The binder covers a patch of a PadR family transcriptional regulator from Halobacteria that runs from a group of helices to a loop beside the neighbouring strands. The patch mixes aromatic and polar side chains with several lysines and arginines.

Target sequence: MSIRVISDLTEFQLTTLGVIAELDAREGDCYGLAIKRRLEDYYGEQVNHGRLYPNLDTLVQDGLVDKRPLDRRTNEYVLSDSGREALETRRDWINRKLNVGNDESDV

The starting design is a helical minibinder of 86 residues: MDELDEKVIKYIKKYIKKAKNAKSDDEKDDVMTEIVDEIEKEVSEEELIIIYSQLMEFVYQPKGYEKLKKRYGEDLIDKLIKELNQ

Here is the predicted structure of the unmutated complex.
């Protein structure tokens, strides 16, 4: 398990983890082009090829994403247990911030 | 090499040729976008997934060179890498 703190992730890397999680939930194969297309839908603009692939490598190197054969000529990317934990930690942090002040004047 | 392998090499060579005129990383990205748009129009979705993956490994993922060398031959890939880095 990686000991890197989740705050070391860039916004792009965190969003990429979210896209990988979404593609897995949609029962689709999560190859690089699928990730690129989904990120472009999310940002509403083109995602640079030279930005995406080095960041995928970093996520794999950090243990947040698993890269495995989809077939003989391409790979798929799968959210690791550590990658899921990173997303859940960010989700929980956001929820805590949204709930500040919930403990008294709740009407 | 089968027909799909030949297409992979074709598009790698096309990228290298066009990228030689690029003066910045942004211009190289524009070249890559043009190449990918061309591939999308010329091949099936199944072929696109493979060609795109192999092209991206060649251009942006040097750790992939070992797989590419085994698939396409060390001499060819070494030559293409040299041309890319000119």
């Amino acid at each position: 398990m990686s000991i890197r703190v989740i705050s070391d992730l860039t916004e792009f890397q965190l969003t990429t983890l979210g896209v990988i999680a979404e593609l897995d939930a949609r029962e689709g194969d999560c190859y690089g082009l699928a990730i690129k297309r989904r990120l472009e839908d999310y940002y509403g603009e083109q995602v640079n090829h030279g930005r995406l692939y080095p960041n995928l490598d970093t996520l794999v190197q950090d243990g947040l994403v698993d890269k495995r054969p989809l077939d003989r000529r391409t790979n798929e990317y799968v959210l690791s247990d550590s990658g899921r934990e990173a997303l859940e930690t960010r989700r929980d942090w956001i929820n805590r911030k949204l709930n500040v002040g919930n403990d008294e004047s709740d009407v | 090499m089968d027909e799909l392998d030949e297409k992979v090499i074709k598009y790698i060579k096309k990228y290298i040729k066009k990228a030689k005129n690029a003066k910045s990383d942004d211009e190289k990205d524009d070249v890559m976008t043009e190449i990918v748009d061309e591939i999308e129009k010329e091949v099936s979705e199944e072929e696109l997934i493979i060609i795109y993956s192999q092209l991206m490994e060649f251009v942006y993922q040097p750790k992939g060179y070992e797989k590419l060398k085994k698939r396409y031959g060390e001499d060819l890939i070494d030559k293409l890498i040299k041309e890319l880095n000119q």

All structures and outcomes here are computational predictions, and none has been confirmed by experiment. Each design is made from the best one so far, the incumbent, and compared with it. At the outset, binder helix 2 lies by target Asn48 and His49, helix 3 crosses the patch, and helices 1 and 4 reach target Arg73 in the loop.

What does Y52K+K67N do to the starting design?

The pair is predicted to be very harmful. Binder Tyr52, in helix 3, nestles among target Leu33, His49 and Tyr53 and hydrogen bonds to His49, while binder Lys67 only grazes target Asn75. The variant cannot be placed reliably on the target. A flexible, charged lysine is probably a poor replacement for a ring in that niche, though the two substitutions are not tested apart.

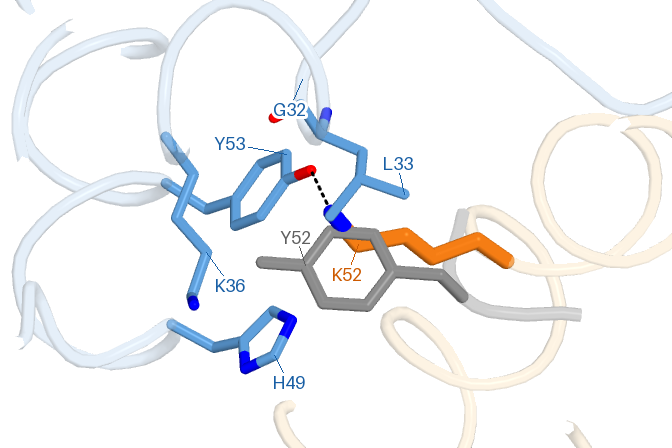
Y52K, with the old side chain in gray, the new one in orange and target Gly32, Leu33, Lys36, His49 and Tyr53 in blue. Only one of the repeated predictions is pictured each time, with dashes for its possible hydrogen bonds; only those that persist from model to model count as bonds in the text.

How does M56P+Y60W fare?

It scores below the incumbent. Binder Met56 rests against target His49 and Tyr53, and proline keeps only Tyr53. Tryptophan retains the contacts of binder Tyr60 with target His49 and Gly50 and adds Pro54, and new hydrogen bonds appear elsewhere. Proline may strain helix 3 enough to outweigh those gains, but either substitution could be responsible.

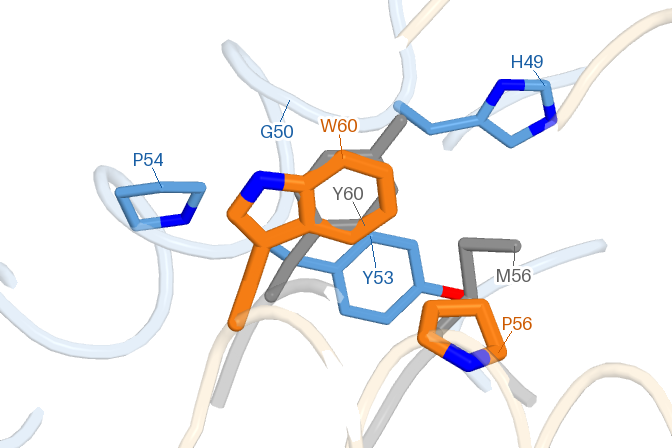
M56P+Y60W beside target His49, Gly50, Tyr53 and Pro54.

What happens with L48F+Q61D?

This design falls far below the incumbent. Binder Leu48 originally meets target Leu33, and binder Gln61 lies against target Tyr53; afterwards no dependable arrangement is predicted. Phenylalanine may be too bulky, or aspartate may be unwelcome near the negative charge of target Asp57.

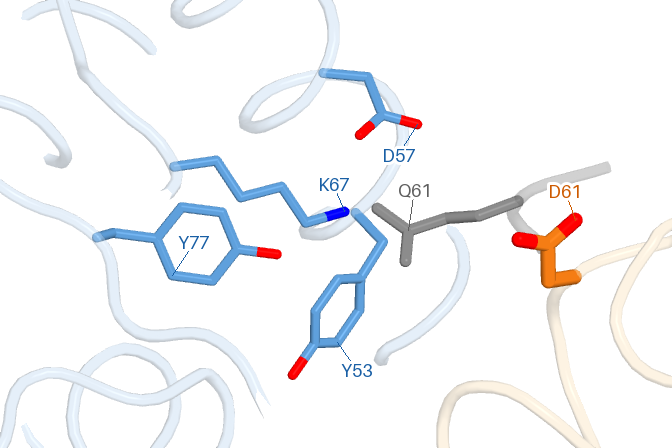
Q61D with target Tyr53, Asp57, Lys67 and Tyr77.

Where does T33R+Y60L land?

It is predicted to be strongly deleterious. Binder Thr33, in helix 2, hydrogen bonds to target Gln46, and binder Tyr60 covers target His49 and Gly50. The variant's placement is uncertain, so its contacts cannot be read. Added positive charge facing a basic target and the loss of a flat ring are both plausible causes.

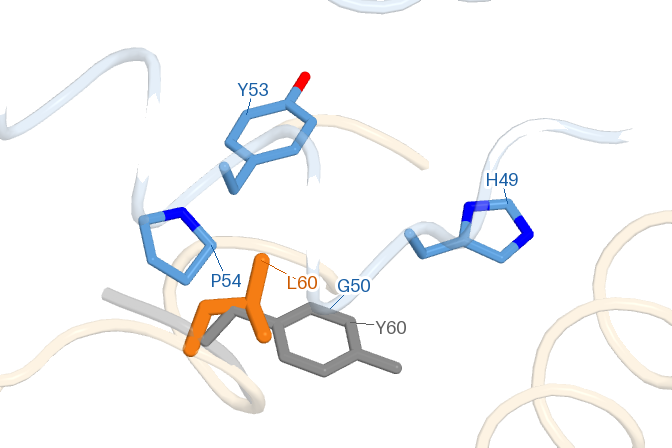
Y60L, overlaid on the earlier design's pose, near target His49, Gly50, Tyr53 and Pro54.

What is the effect of M32N+Q54M?

The design scores far below the incumbent. Binder Met32 leans on target His49, and binder Gln54 hydrogen bonds to the backbone of target Arg73. Asparagine offers less nonpolar surface, and a methionine side chain cannot donate that hydrogen bond. Either loss might explain why no trustworthy complex emerges.

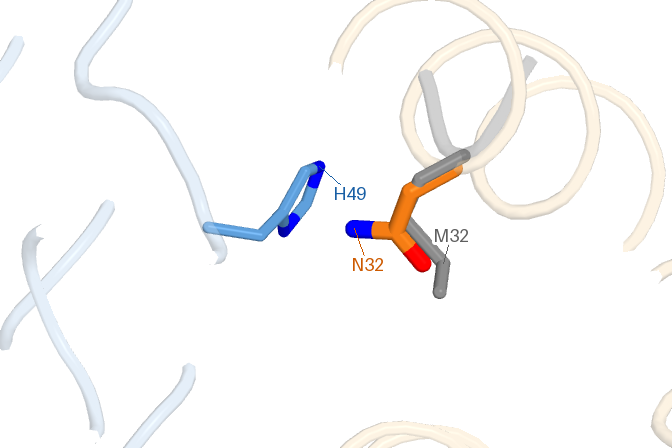
M32N, superimposed on the earlier design's pose, next to target His49.

How does I50N+Y60F compare with the incumbent?

Together they are predicted to be very harmful. Binder Ile50 touches target Arg73, whose long carbon stem can suit a nonpolar neighbour, and asparagine makes that spot polar. Phenylalanine keeps the ring that binder Tyr60 lays over target His49 and Gly50 but drops its hydroxyl. With no reliable placement for the variant, the cause stays open.

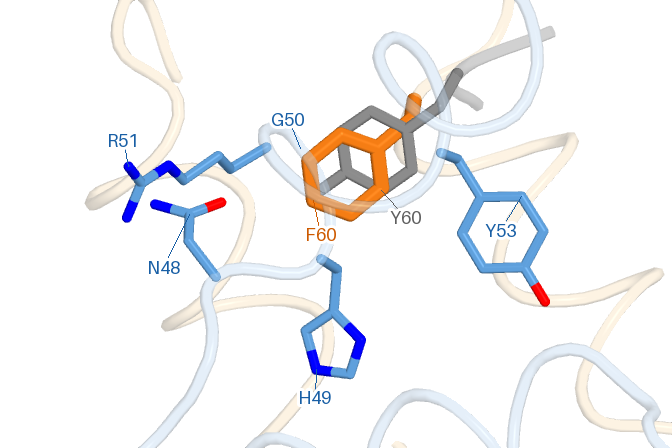
Y60F, laid onto the earlier design's pose, with target Asn48, His49, Gly50, Arg51 and Tyr53.

What follows from E57A+R71A?

The result scores far below the incumbent. Binder Glu57 hydrogen bonds to target Asn75, and binder Arg71, in helix 4, lies against target Arg73 despite their like charges. The alanines remove that repulsion but also most of both side chains, and the binder's position becomes uncertain. The lost contacts may matter more than the relief.

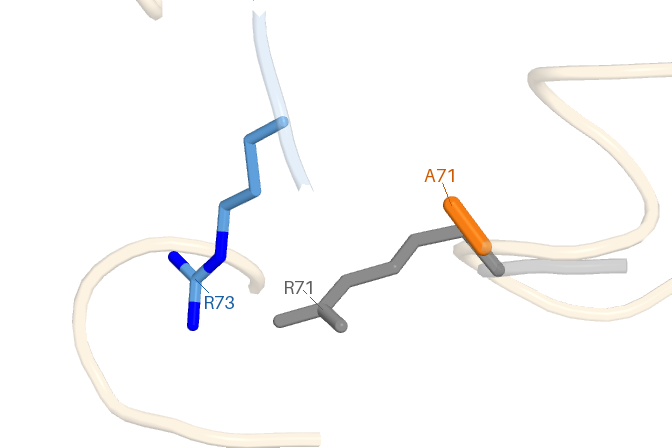
R71A, overlaid on the earlier design's pose, beside target Arg73.

And what of E45A+Y60N?

This pair is predicted to be strongly deleterious. Binder Glu45, in helix 3, forms a salt bridge with target Arg37, whereas alanine makes no lasting contact. Binder Asn60 meets target Tyr53 in place of His49 and Gly50, and binder Gln61 loses its contact with Tyr53. New hydrogen bonds to the target backbone apparently fail to compensate.

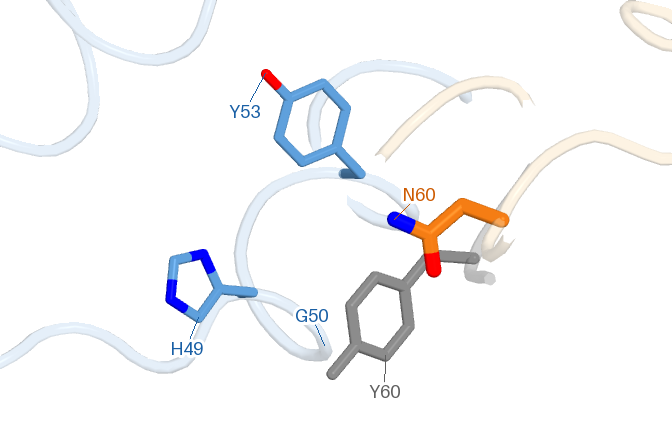
Y60N with target His49, Gly50 and Tyr53.

What does I50V do on its own?

It scores above the incumbent and is carried forward. Valine, one carbon smaller, still touches target Arg73. Binder Ser53 gains a hydrogen bond to that arginine's backbone and binder Gln54 settles against it, while binder Glu57 loses its bond to target Asn75. A smaller side chain that stays nonpolar may let helix 3 fit the loop more closely.

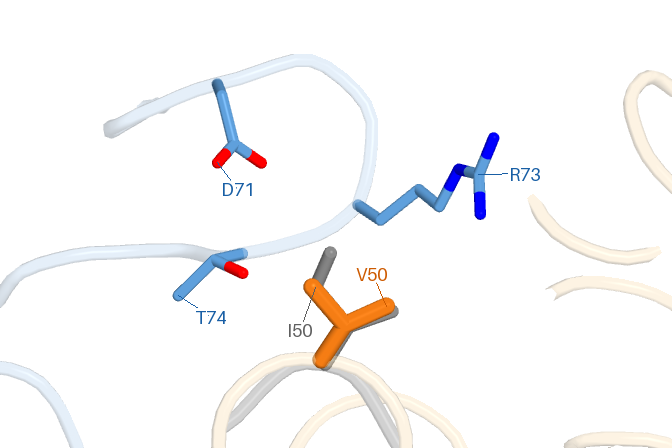
I50V beside target Asp71, Arg73 and Thr74.

How does the new incumbent respond to E45V?

The substitution is predicted to be very harmful. The salt bridge from binder Glu45 to target Arg37 disappears, valine finds no steady partner, and binder Ser53 loses its bond to the backbone of target Arg73. Since this substitution stands alone, it suggests that the charge pair helps anchor helix 3, which also fits the earlier design containing E45A.

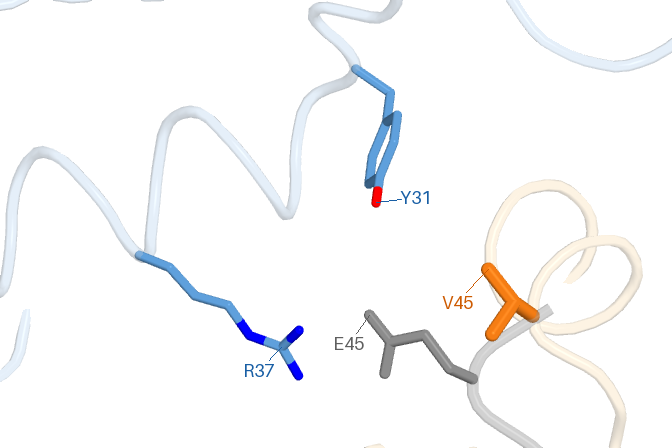
E45V with target Tyr31 and Arg37.

What comes of L4M+R71I?

The pair is predicted to be beneficial and joins I50V in the incumbent. Binder Met4, in helix 1, contacts target Arg73 as leucine did. Binder Arg71 sits close to target Arg72 and Arg73, whereas the uncharged isoleucine just brushes them, and binder Lys67 now rests against Arg73. Reduced repulsion is a reasonable explanation, though neither substitution is isolated. Unlike the earlier alanine, isoleucine also retains some bulk.

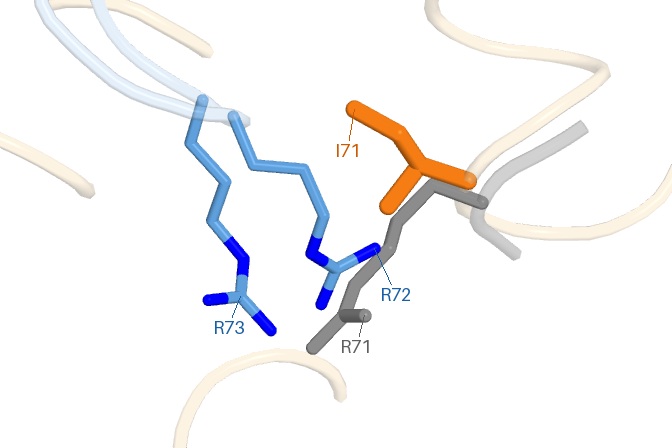
R71I next to target Arg72 and Arg73.

What if the substitution is D29R?

The design scores far below the incumbent. Binder Asp29, in helix 2, touches target Asn48 and hydrogen bonds to the backbone of His49. Arginine instead reaches target Pro54, and the binder shifts, gaining contacts at target Gly50 while binder Met32, Thr33 and Leu48 lose theirs with target His49, Gln46 and Leu33, respectively. This spot seems to need a short hydrogen bond acceptor.

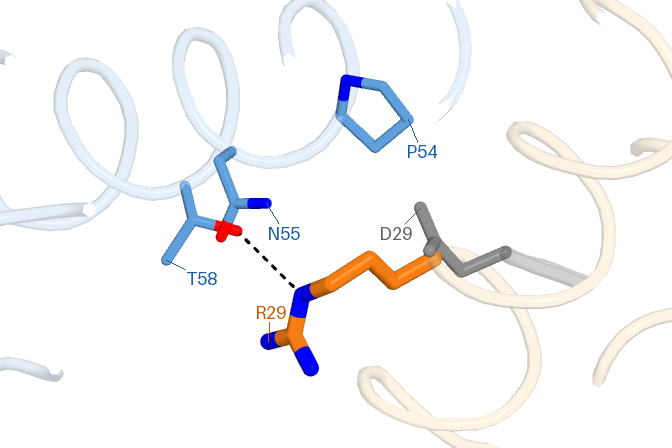
D29R, with the old binder laid onto the new pose, near target Pro54, Asn55 and Thr58.

How does E57I turn out?

It is predicted to be harmful. Binder Glu57 only skims target Asn75 in this incumbent, and isoleucine makes similarly faint contact with target Arg73. Elsewhere, binder Ser53 loses its bond to the target backbone and binder Tyr60 leaves target Tyr53, although binder Asp2 gains a salt bridge to target Arg72. The direct contacts explain little, so the cost may lie in how helix 3 sits.

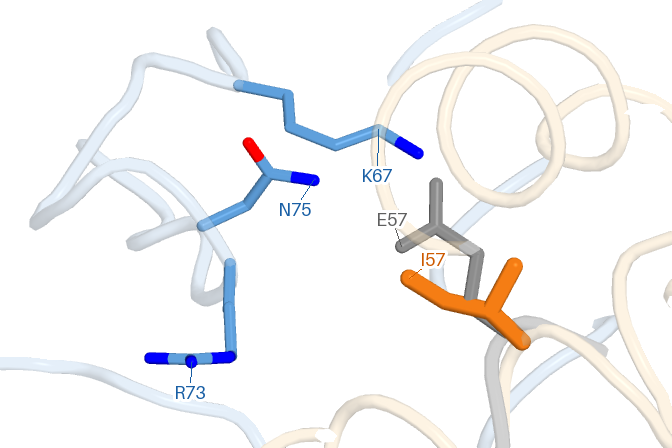
E57I with target Lys67, Arg73 and Asn75.

What does Y15F+S53D bring?

This design scores above the incumbent and replaces it. Binder position 15 has no lasting target contact before or after. Like serine, binder Asp53 touches target Thr74, but it trades the bond to the backbone of target Arg73 for bonds to the backbone and side chain of Asn75. Binder Glu57 regains its bond to Asn75 and forms a salt bridge with target Lys67. This richer polar network may explain the gain, though an indirect contribution from Y15F cannot be excluded.

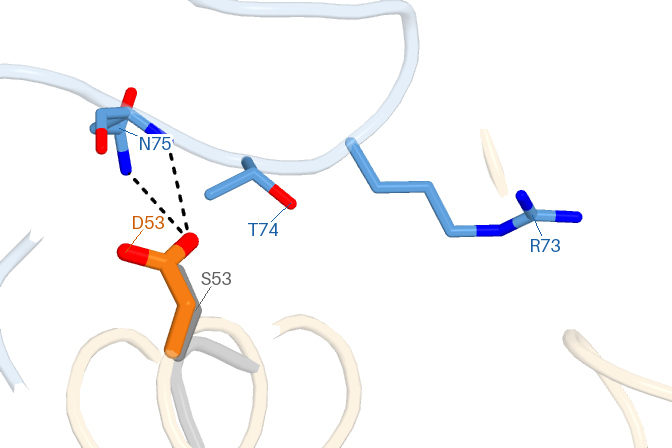
S53D beside target Arg73, Thr74 and Asn75.

Where does M4Y+Y60E stand?

It is predicted to be strongly deleterious. Binder Tyr4 keeps methionine's contact with target Arg73. Binder Glu60 still meets target Gly50 and Tyr53 but gives up His49, and binder Lys63 loses a hydrogen bond to target Gln61. Glutamate may cover this surface less well than a ring, although extra bulk at position 4 could also contribute.

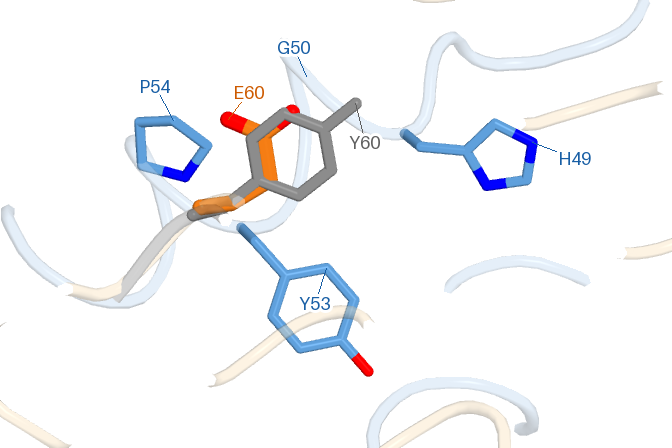
Y60E with target His49, Gly50, Tyr53 and Pro54.

How does D29Y+Q54E perform?

It scores far below the incumbent. Binder Asp29 hydrogen bonds to target Asn48 and the backbone of His49 and Gly50; tyrosine lies against Asn48 and Gly50 without those bonds. Binder Glu54 swaps glutamine's backbone bond to target Arg73 for a salt bridge, while binder Asp2 and Asp5 lose their bridges to target Arg73 and Arg72, respectively. Lost hydrogen bonds, competition among acids for the loop, or both may be responsible.

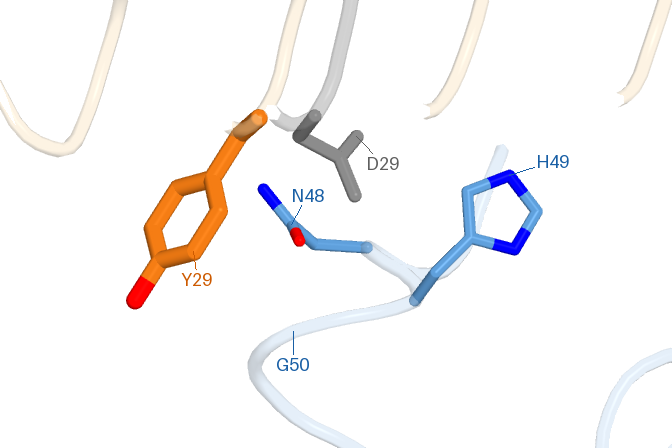
D29Y beside target Asn48, His49 and Gly50.

Which design is best overall?

The one carrying L4M+Y15F+I50V+S53D+R71I scores far above the starting design, and its interface is predicted with confidence.

Final sequence: MDEMDEKVIKYIKKFIKKAKNAKSDDEKDDVMTEIVDEIEKEVSEEELIVIYDQLMEFVYQPKGYEKLKKIYGEDLIDKLIKELNQ

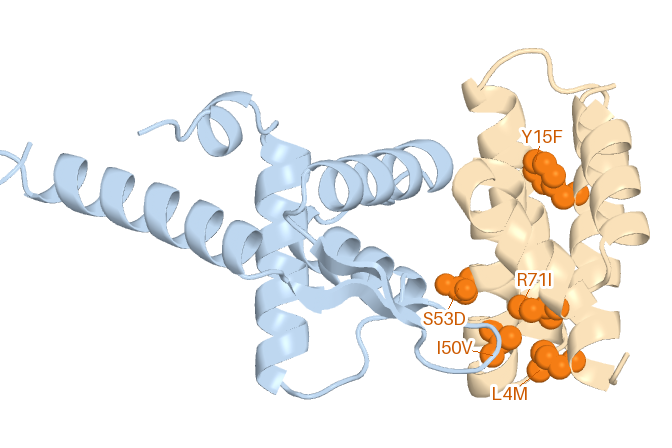
The whole final complex, with the target in pale blue, the binder in pale orange and the side chains that differ from the start as orange spheres.

What does this target want from a binder?

The predictions favor a nonpolar and aromatic centre: binder Met32, Val36, Tyr52, Met56 and Tyr60 around target His49 and Tyr53, with binder Leu48 and Ile49 against target Leu33 and Tyr31. Around it they favor precisely placed acids: binder Asp29 at the target's Asn48 to Gly50 stretch, Glu45 opposite target Arg37, and Asp53 and Glu57 by target Asn75. At target Arg72 and Arg73, the favored design pairs the charges of binder Asp2 and Asp5 with nonpolar Met4, Val50 and Ile71, while binder Gln54 bonds to the loop's backbone.

The clearest things to avoid, each tested alone, are arginine at binder position 29, valine at 45 and isoleucine at 57. The predictions also lean against proline within helix 3, positive charge at binder position 71, and replacing binder Tyr52 or Tyr60, though that evidence comes only from paired substitutions.